The surface this nanobody covers is made of two helical stretches and their neighbouring loops, with a hydrophobic patch bordered by polar and charged side chains. It belongs to a restriction endonuclease type IV Mrr domain-containing protein.

The target sequence: MVPTERALDLVMQVLSRRTFDYSDEKRCQVEIAEHFESLSLNVEREHNFGTGIGVCDFFFPQSGIVVETKAYKSWSKKQVYRQCERYCKQPSVTGLILATGKAQGLPAFIHGKPVRVYQLGRSALQ

The starting nanobody: QVQLQESGGGLVQAGGSLTLSCAVSGLDFSLLNMGWFRQAPGKEREFVAAIKWDGGSTYYTDSVKGRFTISRDNAKNTVFLQMNSLKPEDTAVYYCAAQPGLARSPRRLRRSSGYWGQGTQVTVSS

Backbone model:
Amino acid sequence: MVPTERALDLVMQVLSRRTFDYSDEKRCQVEIAEHFESLSLNVEREHNFGTGIGVCDFFFPQSGIVVETKAYKSWSKKQVYRQCERYCKQPSVTGLILATGKAQGLPAFIHGKPVRVYQLGRSALQ
Amino acid sequence: QVQLQESGGGLVQAGGSLTLSCAVSGLDFSLLNMGWFRQAPGKEREFVAAIKWDGGSTYYTDSVKGRFTISRDNAKNTVFLQMNSLKPEDTAVYYCAAQPGLARSPRRLRRSSGYWGQGTQVTVSS
Repeated sequence: MVPTERALDLVMQVLSRRTFDYSDEKRCQVEIAEHFESLSLNVEREHNFGTGIGVCDFFFPQSGIVVETKAYKSWSKKQVYRQCERYCKQPSVTGLILATGKAQGLPAFIHGKPVRVYQLGRSALQ
Repeated sequence: QVQLQESGGGLVQAGGSLTLSCAVSGLDFSLLNMGWFRQAPGKEREFVAAIKWDGGSTYYTDSVKGRFTISRDNAKNTVFLQMNSLKPEDTAVYYCAAQPGLARSPRRLRRSSGYWGQGTQVTVSS
């Protein structure tokens, strides 16, 4: 059994291998989706957690990891935190990555689930 | 740059043994599923063996079960294929392949996705 922390490390590594256009949130999501598909990742786009909770951008059903994107000019930091919190409350969620174009601090854990921030705009590792 | 480099191929008589190696650089090897595929002239590439990133799951095509053993050494960033009791039908170019640990089945990895080596020739004479 692979621990959640290793699954988070894997998704962070995958994200680091390509740059994404984060000037537009929809464009960013499309480019991330294309990258995940090019690697045959088992991921659900726009996973619906139900009324009152929300639809996350990417959900890895086997590991329970959420990836949520926030592009350059989208949301207040408080709104982003509350959205991440709603997802981390869900029993099916084991961990979360916020992929963001803005500086955003998150605690290391939300509702006991490990959380990471991936900074969009990093150069891809070659 | 991600690189997969196979070695250990060659000419061997039927009944003999070879060990193939594949060294991986440019990625955290411990986060990868690793596999071996082979392609004989005029035939489609076929799955041979895979080992998942968790170290506990291995898979083999039926024709090699009991004769081939896949293993990995994460400290050396290397996957191995021990091939025993070789038959002329095992003659092919053998390719090392890698995919992220959360990817779909390693048996179905396409040439257009994942990471691939250049191949090493194995020739089994009668």

All structures and binding effects here are computed, and would have to be confirmed by experiment.

In the starting model, the binder's L31 (CDR1), W53 (CDR2), P100 and L102 (both CDR3) gather around target L10. Binder L102 and R104 form backbone hydrogen bonds with target N42 and S40, and R104 makes a salt bridge to target E37. Each trial applies substitutions to the incumbent, the best design so far, and is compared with it.

## Trial 1: Prolines in CDR2 and CDR3

What does W53P/R104P do? The predicted effect is strongly negative. Binder W53 lies against target V2, R6 and L10, while R104 supplies the salt bridge and backbone pairing. Proline offers neither a broad aromatic face nor a charge, and it lacks a backbone NH. Either substitution could explain why no reliable binding pose emerges.

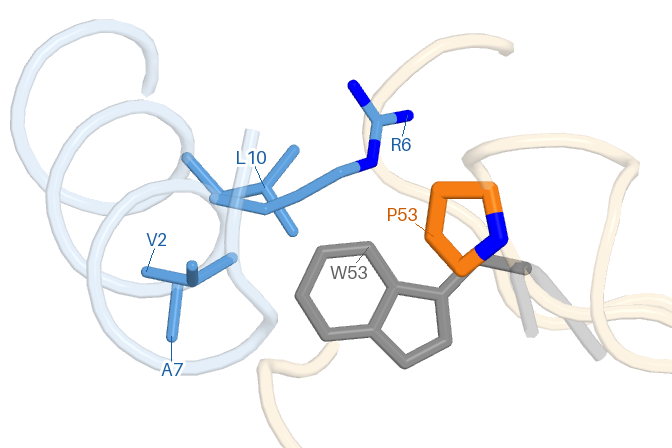
W53P beside target V2, R6, A7 and L10, with the old side chain in gray, the new one in orange and target residues in blue. The close-ups each come from a single predicted structure, whose polar contacts are dashed; only those that persist from model to model count as bonds in the text.

## Trial 2: Aspartate and phenylalanine

How does W53D/L109F fare? It is expected to be a much weaker binder, and its placement is uncertain. Aspartate puts a small charged group where tryptophan covered target V2 and L10, plausibly a poor exchange. Binder L109 in CDR3 has no consistent target contact, but this trial cannot separate the substitutions.

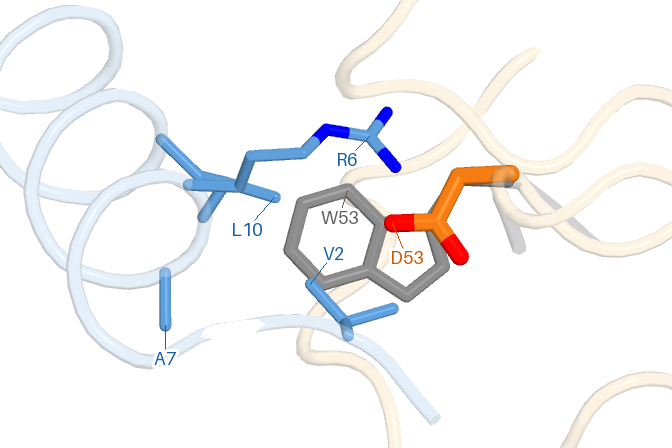
W53D laid onto the earlier pose, near target V2, R6, A7 and L10.

## Trial 3: Methionine and serine

What about D28M/A103S? The predicted effect is negative. Binder D28 in CDR1 hydrogen-bonds through its backbone to target Q13, and A103 in CDR3 rests against target S40 and L41. The pair removes a charge at one site and adds a hydroxyl at the other. Without a dependable pose, the cause remains unclear.

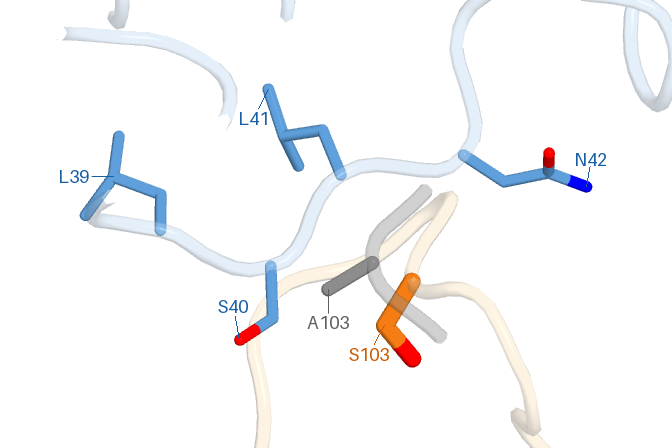
A103S beside target L39, S40, L41 and N42.

## Trial 4: A pair of glycines

What follows from S30G/D54G? A weaker binder is expected, with no well-defined pose. The backbone of binder S30 hydrogen-bonds to target R6, whereas D54 in CDR2 has no persistent contact. Glycine can still make backbone bonds, so the cost may come from added flexibility beside the binder's L31 and W53.

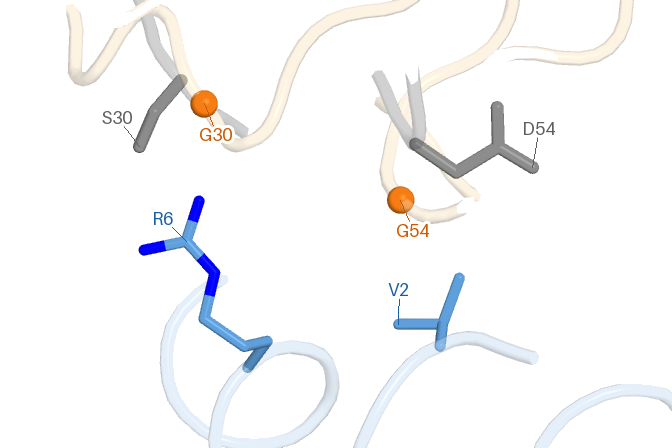
S30G/D54G with target V2 and R6.

## Trial 5: Larger side chains in CDR3

How does P100Y/G101L compare? Its predicted effect is positive, and it becomes the incumbent. Binder Y100 keeps proline's contacts with target L10, V14 and L39, though not L41. L101 reaches target V2 and L10, where glycine only grazed L10. Covering more hydrophobic surface may help, but neither substitution can be credited alone. CDR1 also adjusts, as binder L27 and L31 stop resting on target Q13.

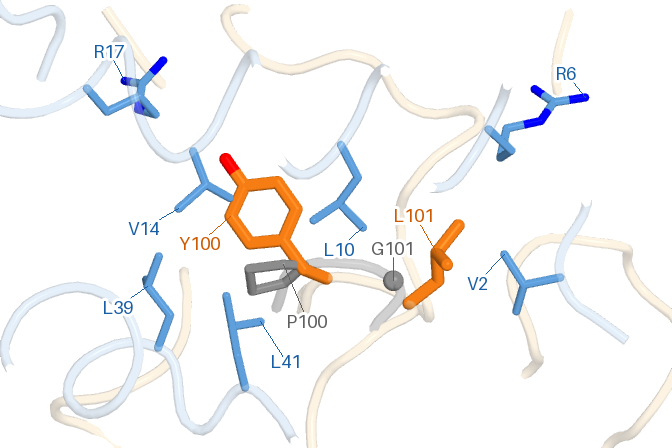
P100Y/G101L among target V2, L10, V14, L39 and L41.

## Trial 6: Asparagine and tyrosine

What happens with L102N/R104Y? The variant is expected to bind far more weakly and cannot be placed reliably. In the incumbent, binder L102 nestles among target V2, A7, L10, F60 and Q62, a largely nonpolar setting for asparagine's amide. Tyrosine at 104 cannot reproduce the salt bridge to target E37. Both changes could contribute.

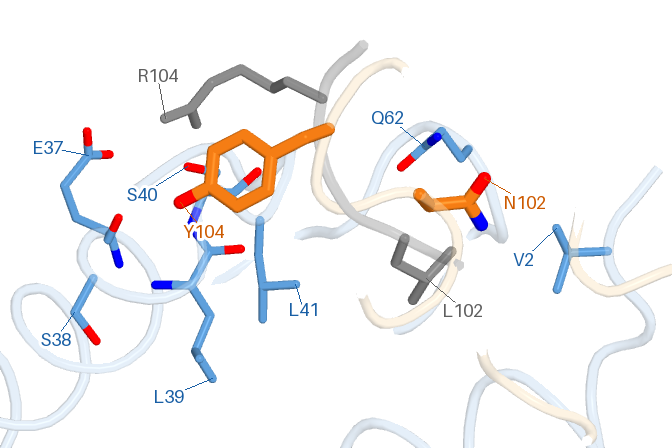
L102N/R104Y laid onto the earlier pose, near target V2, E37, S40, L41 and Q62.

## Trial 7: Replacing leucines

Where does L27I/L102D lead? The predicted effect is large and negative, leaving no convincing pose. Isoleucine is a modest change for binder L27, which leans on target R17. Aspartate at 102 looks more disruptive, since burying a charge beside target L10 and F60 is usually costly, though it is not tested alone.

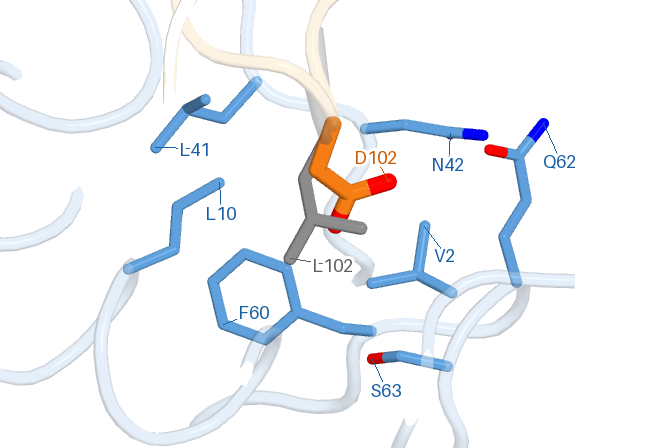
L102D amid target V2, L10, N42, F60 and Q62.

## Trial 8: Position 109 alone

Does L109F matter by itself? Predicted binding is essentially unchanged, so the incumbent stays. Neither side chain makes lasting contact with the target, and elsewhere binder L102 loses touch with target A7. This suggests that W53D drove the loss in trial 2, although the background there was different.

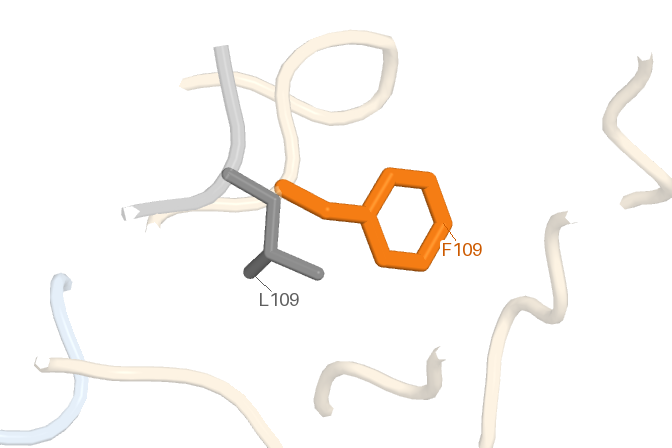
L109F, with no target residue near enough to draw.

## Trial 9: Glycine and tryptophan

What does A103G/Y115W bring? The predicted effect is about neutral, and the pair is not kept. Both original CDR3 residues only skim the target in the incumbent. Binder G103 gains a backbone hydrogen bond to target Q62 and W115 settles against target L39, while binder D28 loses its bond to target Q13. These changes may offset one another.

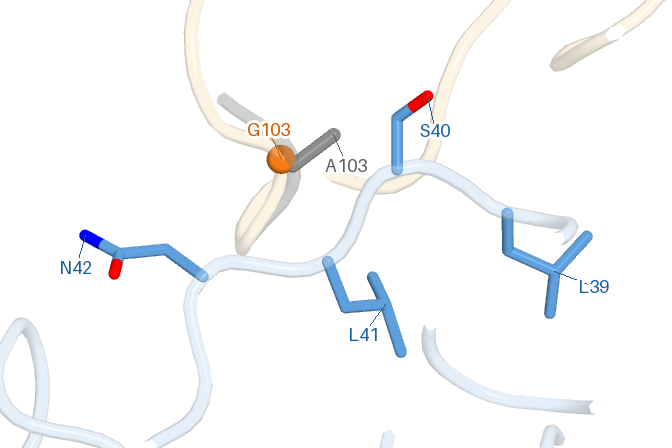
A103G next to target L39, S40, L41 and N42.

## Trial 10: Asparagine and methionine

How does L102N/Y115M turn out? A much weaker binder is predicted, with its pose unresolved. Binder Y115 merely brushes target R17 and L39, whereas L102 is well surrounded. Every variant with a polar residue at 102 has fallen sharply, which points to a need for hydrophobic packing there, although each carried another substitution.

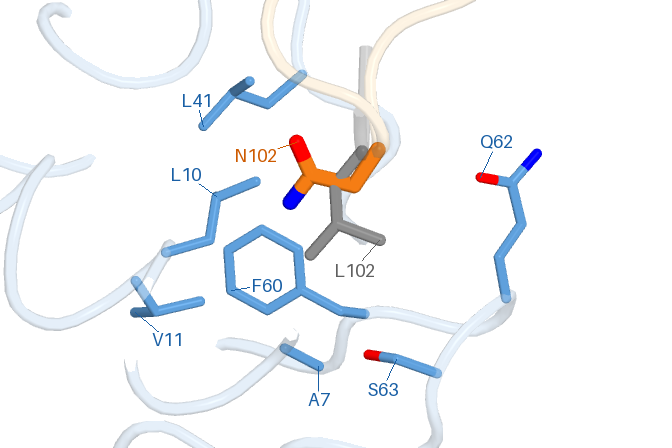
L102N surrounded by target A7, L10, V11, L41 and F60.

## Trial 11: Reversing a charge

What is the effect of D28R? It is predicted to be strongly negative. In the incumbent, binder D28 hydrogen-bonds to target Q13, on a helix that also carries R6 and R17. A long, positive arginine might lose that bond or be repelled by those residues, but there is no trustworthy pose to check this against.

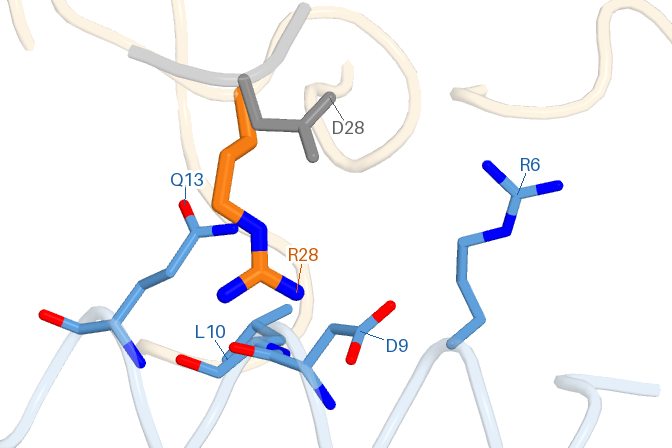
D28R laid onto the earlier pose, beside target R6, D9, L10 and Q13.

## Trial 12: Branched side chains

How does the design respond to Y100V/S113I? It is expected to be a far weaker binder, with no settled placement. Valine probably cannot span target L10, V14 and L39 as tyrosine does. Isoleucine also removes the hydroxyl of binder S113, a CDR3 residue that hydrogen-bonds to target S40.

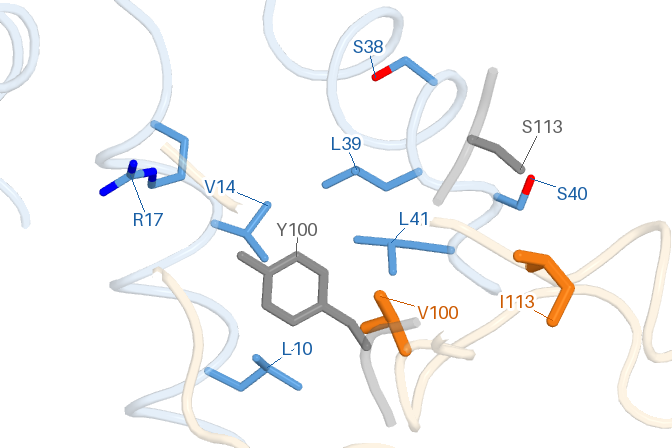
Y100V/S113I with target L10, V14, S38, L39 and S40.

## Trial 13: Phenylalanine and aspartate

What comes of Y100F/R104D? The predicted effect is sharply negative, and no clear pose is found. Phenylalanine preserves the ring that meets target L10, V14 and L39. Aspartate at binder position 104 is the likelier cause, because it replaces the positive partner of target E37 with a like charge.

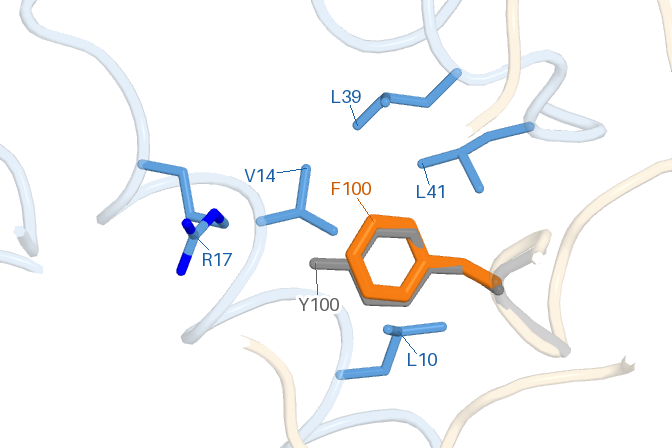
Y100F facing target L10, V14, R17, L39 and L41.

## Trial 14: Smaller side chains in CDR3

What does L101G/Y115A do? It is expected to be a stronger binder and takes over as the incumbent. The restored G101 gives up leucine's packing against target V2 and L10, and A115 makes no regular contact. Meanwhile, binder W53 gains target V2 and A7 in place of P3, and binder L31 trades target R6 for Q13.

Removing bulk may let these neighbours sit better, despite the loss of binder D28's bond to target Q13. The substitutions are not separated, but the design evidently does not depend on L101.

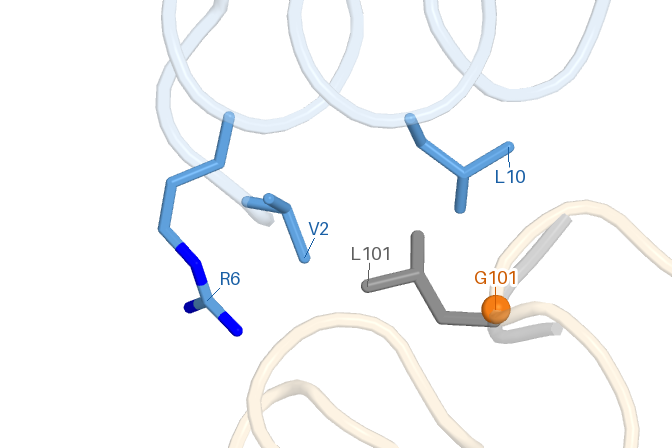
L101G near target V2, R6 and L10.

## Trial 15: Reshaping hydrophobic contacts

How does L31Y/L102I fare? Much weaker binding is predicted, without a credible pose. Binder L31 fits against target D9, L10 and Q13, where tyrosine may be too large. L102 now touches target L10, F60, Q62 and S63, and isoleucine's branch near the backbone could disturb that fit or the pairing with target N42.

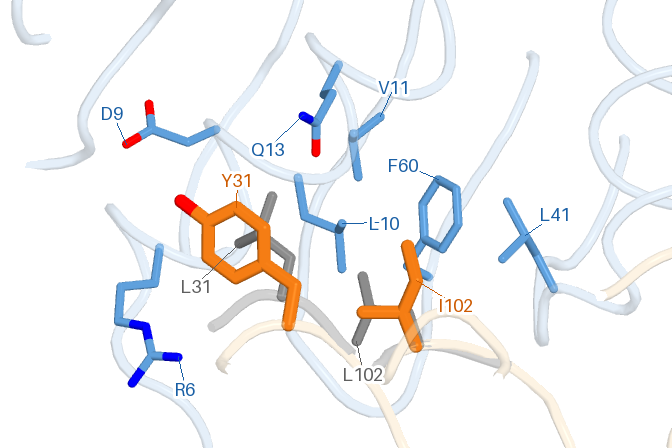
L31Y/L102I with target D9, L10, Q13, L41 and F60.

## Trial 16: Isoleucine and phenylalanine

What about Y100I/R104F? The predicted effect is heavily negative, and the nanobody adopts a different pose. Binder Y100 covered target L10, V14 and L39 and hydrogen-bonded to Q13, but I100 lands on target P3, R6 and A7. F104 has no stable contact, so arginine's salt bridge and backbone bonds are gone. Together, the original residues appear to help set the binder's orientation.

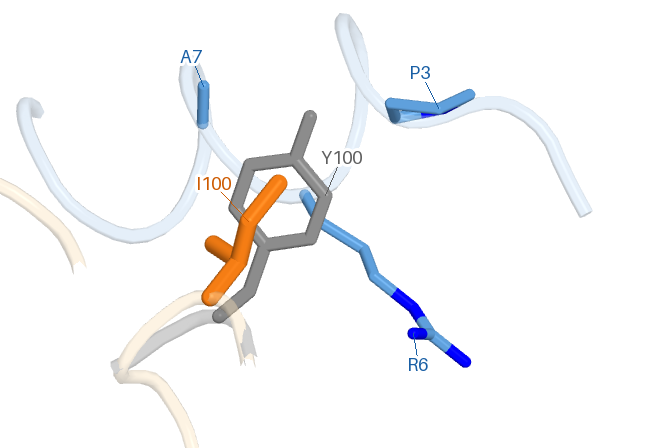
Y100I beside target P3, R6 and A7, with the old binder laid onto the new pose.

## Trial 17: Position 100 alone

What does Y100V do by itself? The variant is expected to be a much weaker binder, and its pose is undetermined. Here the loss belongs to a single substitution. Valine lacks both the ring that covers target L10, V14 and L39 and a hydroxyl to offer target Q13, suggesting that shape and reach matter as well as hydrophobicity.

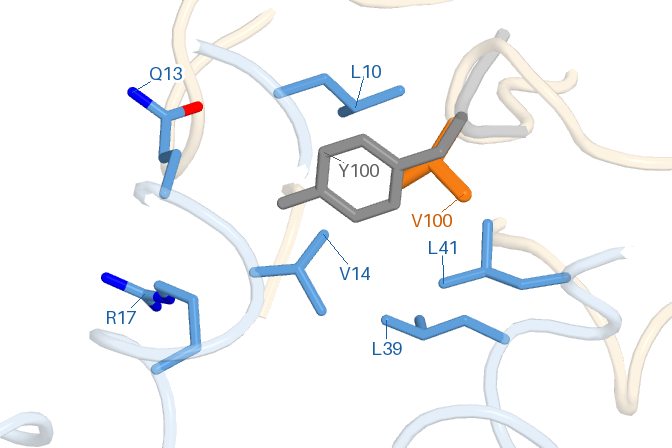
Y100V opposite target L10, Q13, V14 and L39.

## Trial 18: Position 109 in a new background

How does L109F behave in the present incumbent? The predicted effect is positive, and the substitution is kept. Binder F109 still makes no sustained target contact, although A103 gains a backbone hydrogen bond to target Q62. An indirect effect on CDR3's shape is possible, but the contacts do not explain why this substitution helps here and was neutral in trial 8.

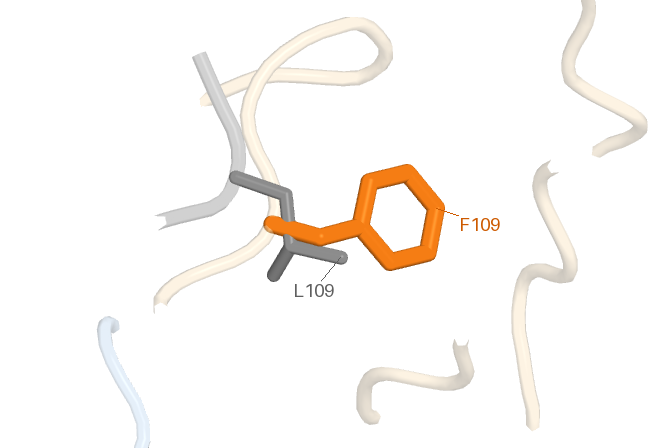
L109F, with no target residue within drawing distance.

## The resulting design

The best design overall carries P100Y/L109F/Y115A, with position 101 back at its original glycine.

Its sequence: QVQLQESGGGLVQAGGSLTLSCAVSGLDFSLLNMGWFRQAPGKEREFVAAIKWDGGSTYYTDSVKGRFTISRDNAKNTVFLQMNSLKPEDTAVYYCAAQYGLARSPRRFRRSSGAWGQGTQVTVSS

It is expected to be a much stronger binder than the starting nanobody, though confidence in the modelled interface is moderate.

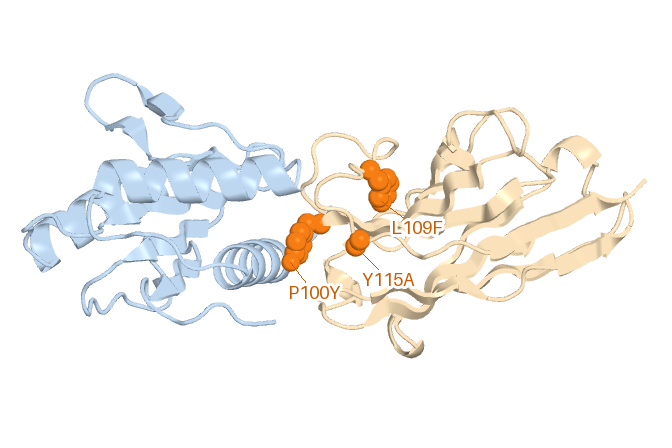
The final complex, with the target in pale blue, the binder in pale orange and side chains that differ from the start as orange spheres.

## What this target wants

The predictions favor a hydrophobic cluster around target L10, built from binder L31, W53, Y100 and L102. The most direct evidence is at position 100, where tyrosine extends across to target V14 and L39 and valine is a poor replacement. Support for a broad aromatic at 53 and leucines at 31 and 102 comes from paired substitutions, so it is less certain.

Beside that cluster, the predictions favor positive charge facing target E37, supplied in the final model by binder R104 and R110, along with backbone pairing to target S40 and N42. At binder position 28, aspartate is preferred to arginine. Away from the main contacts, small residues at 101 and 115 do well together, and phenylalanine at 109 helps in that background.

The changes to avoid, on these predictions, are polar residues at 102, loss of the ring at 53 or 100, and replacement of the arginine at 104. Keeping a side chain hydrophobic does not ensure that it fits, and a substitution that is neutral in one design can be worth retesting once its neighbours change.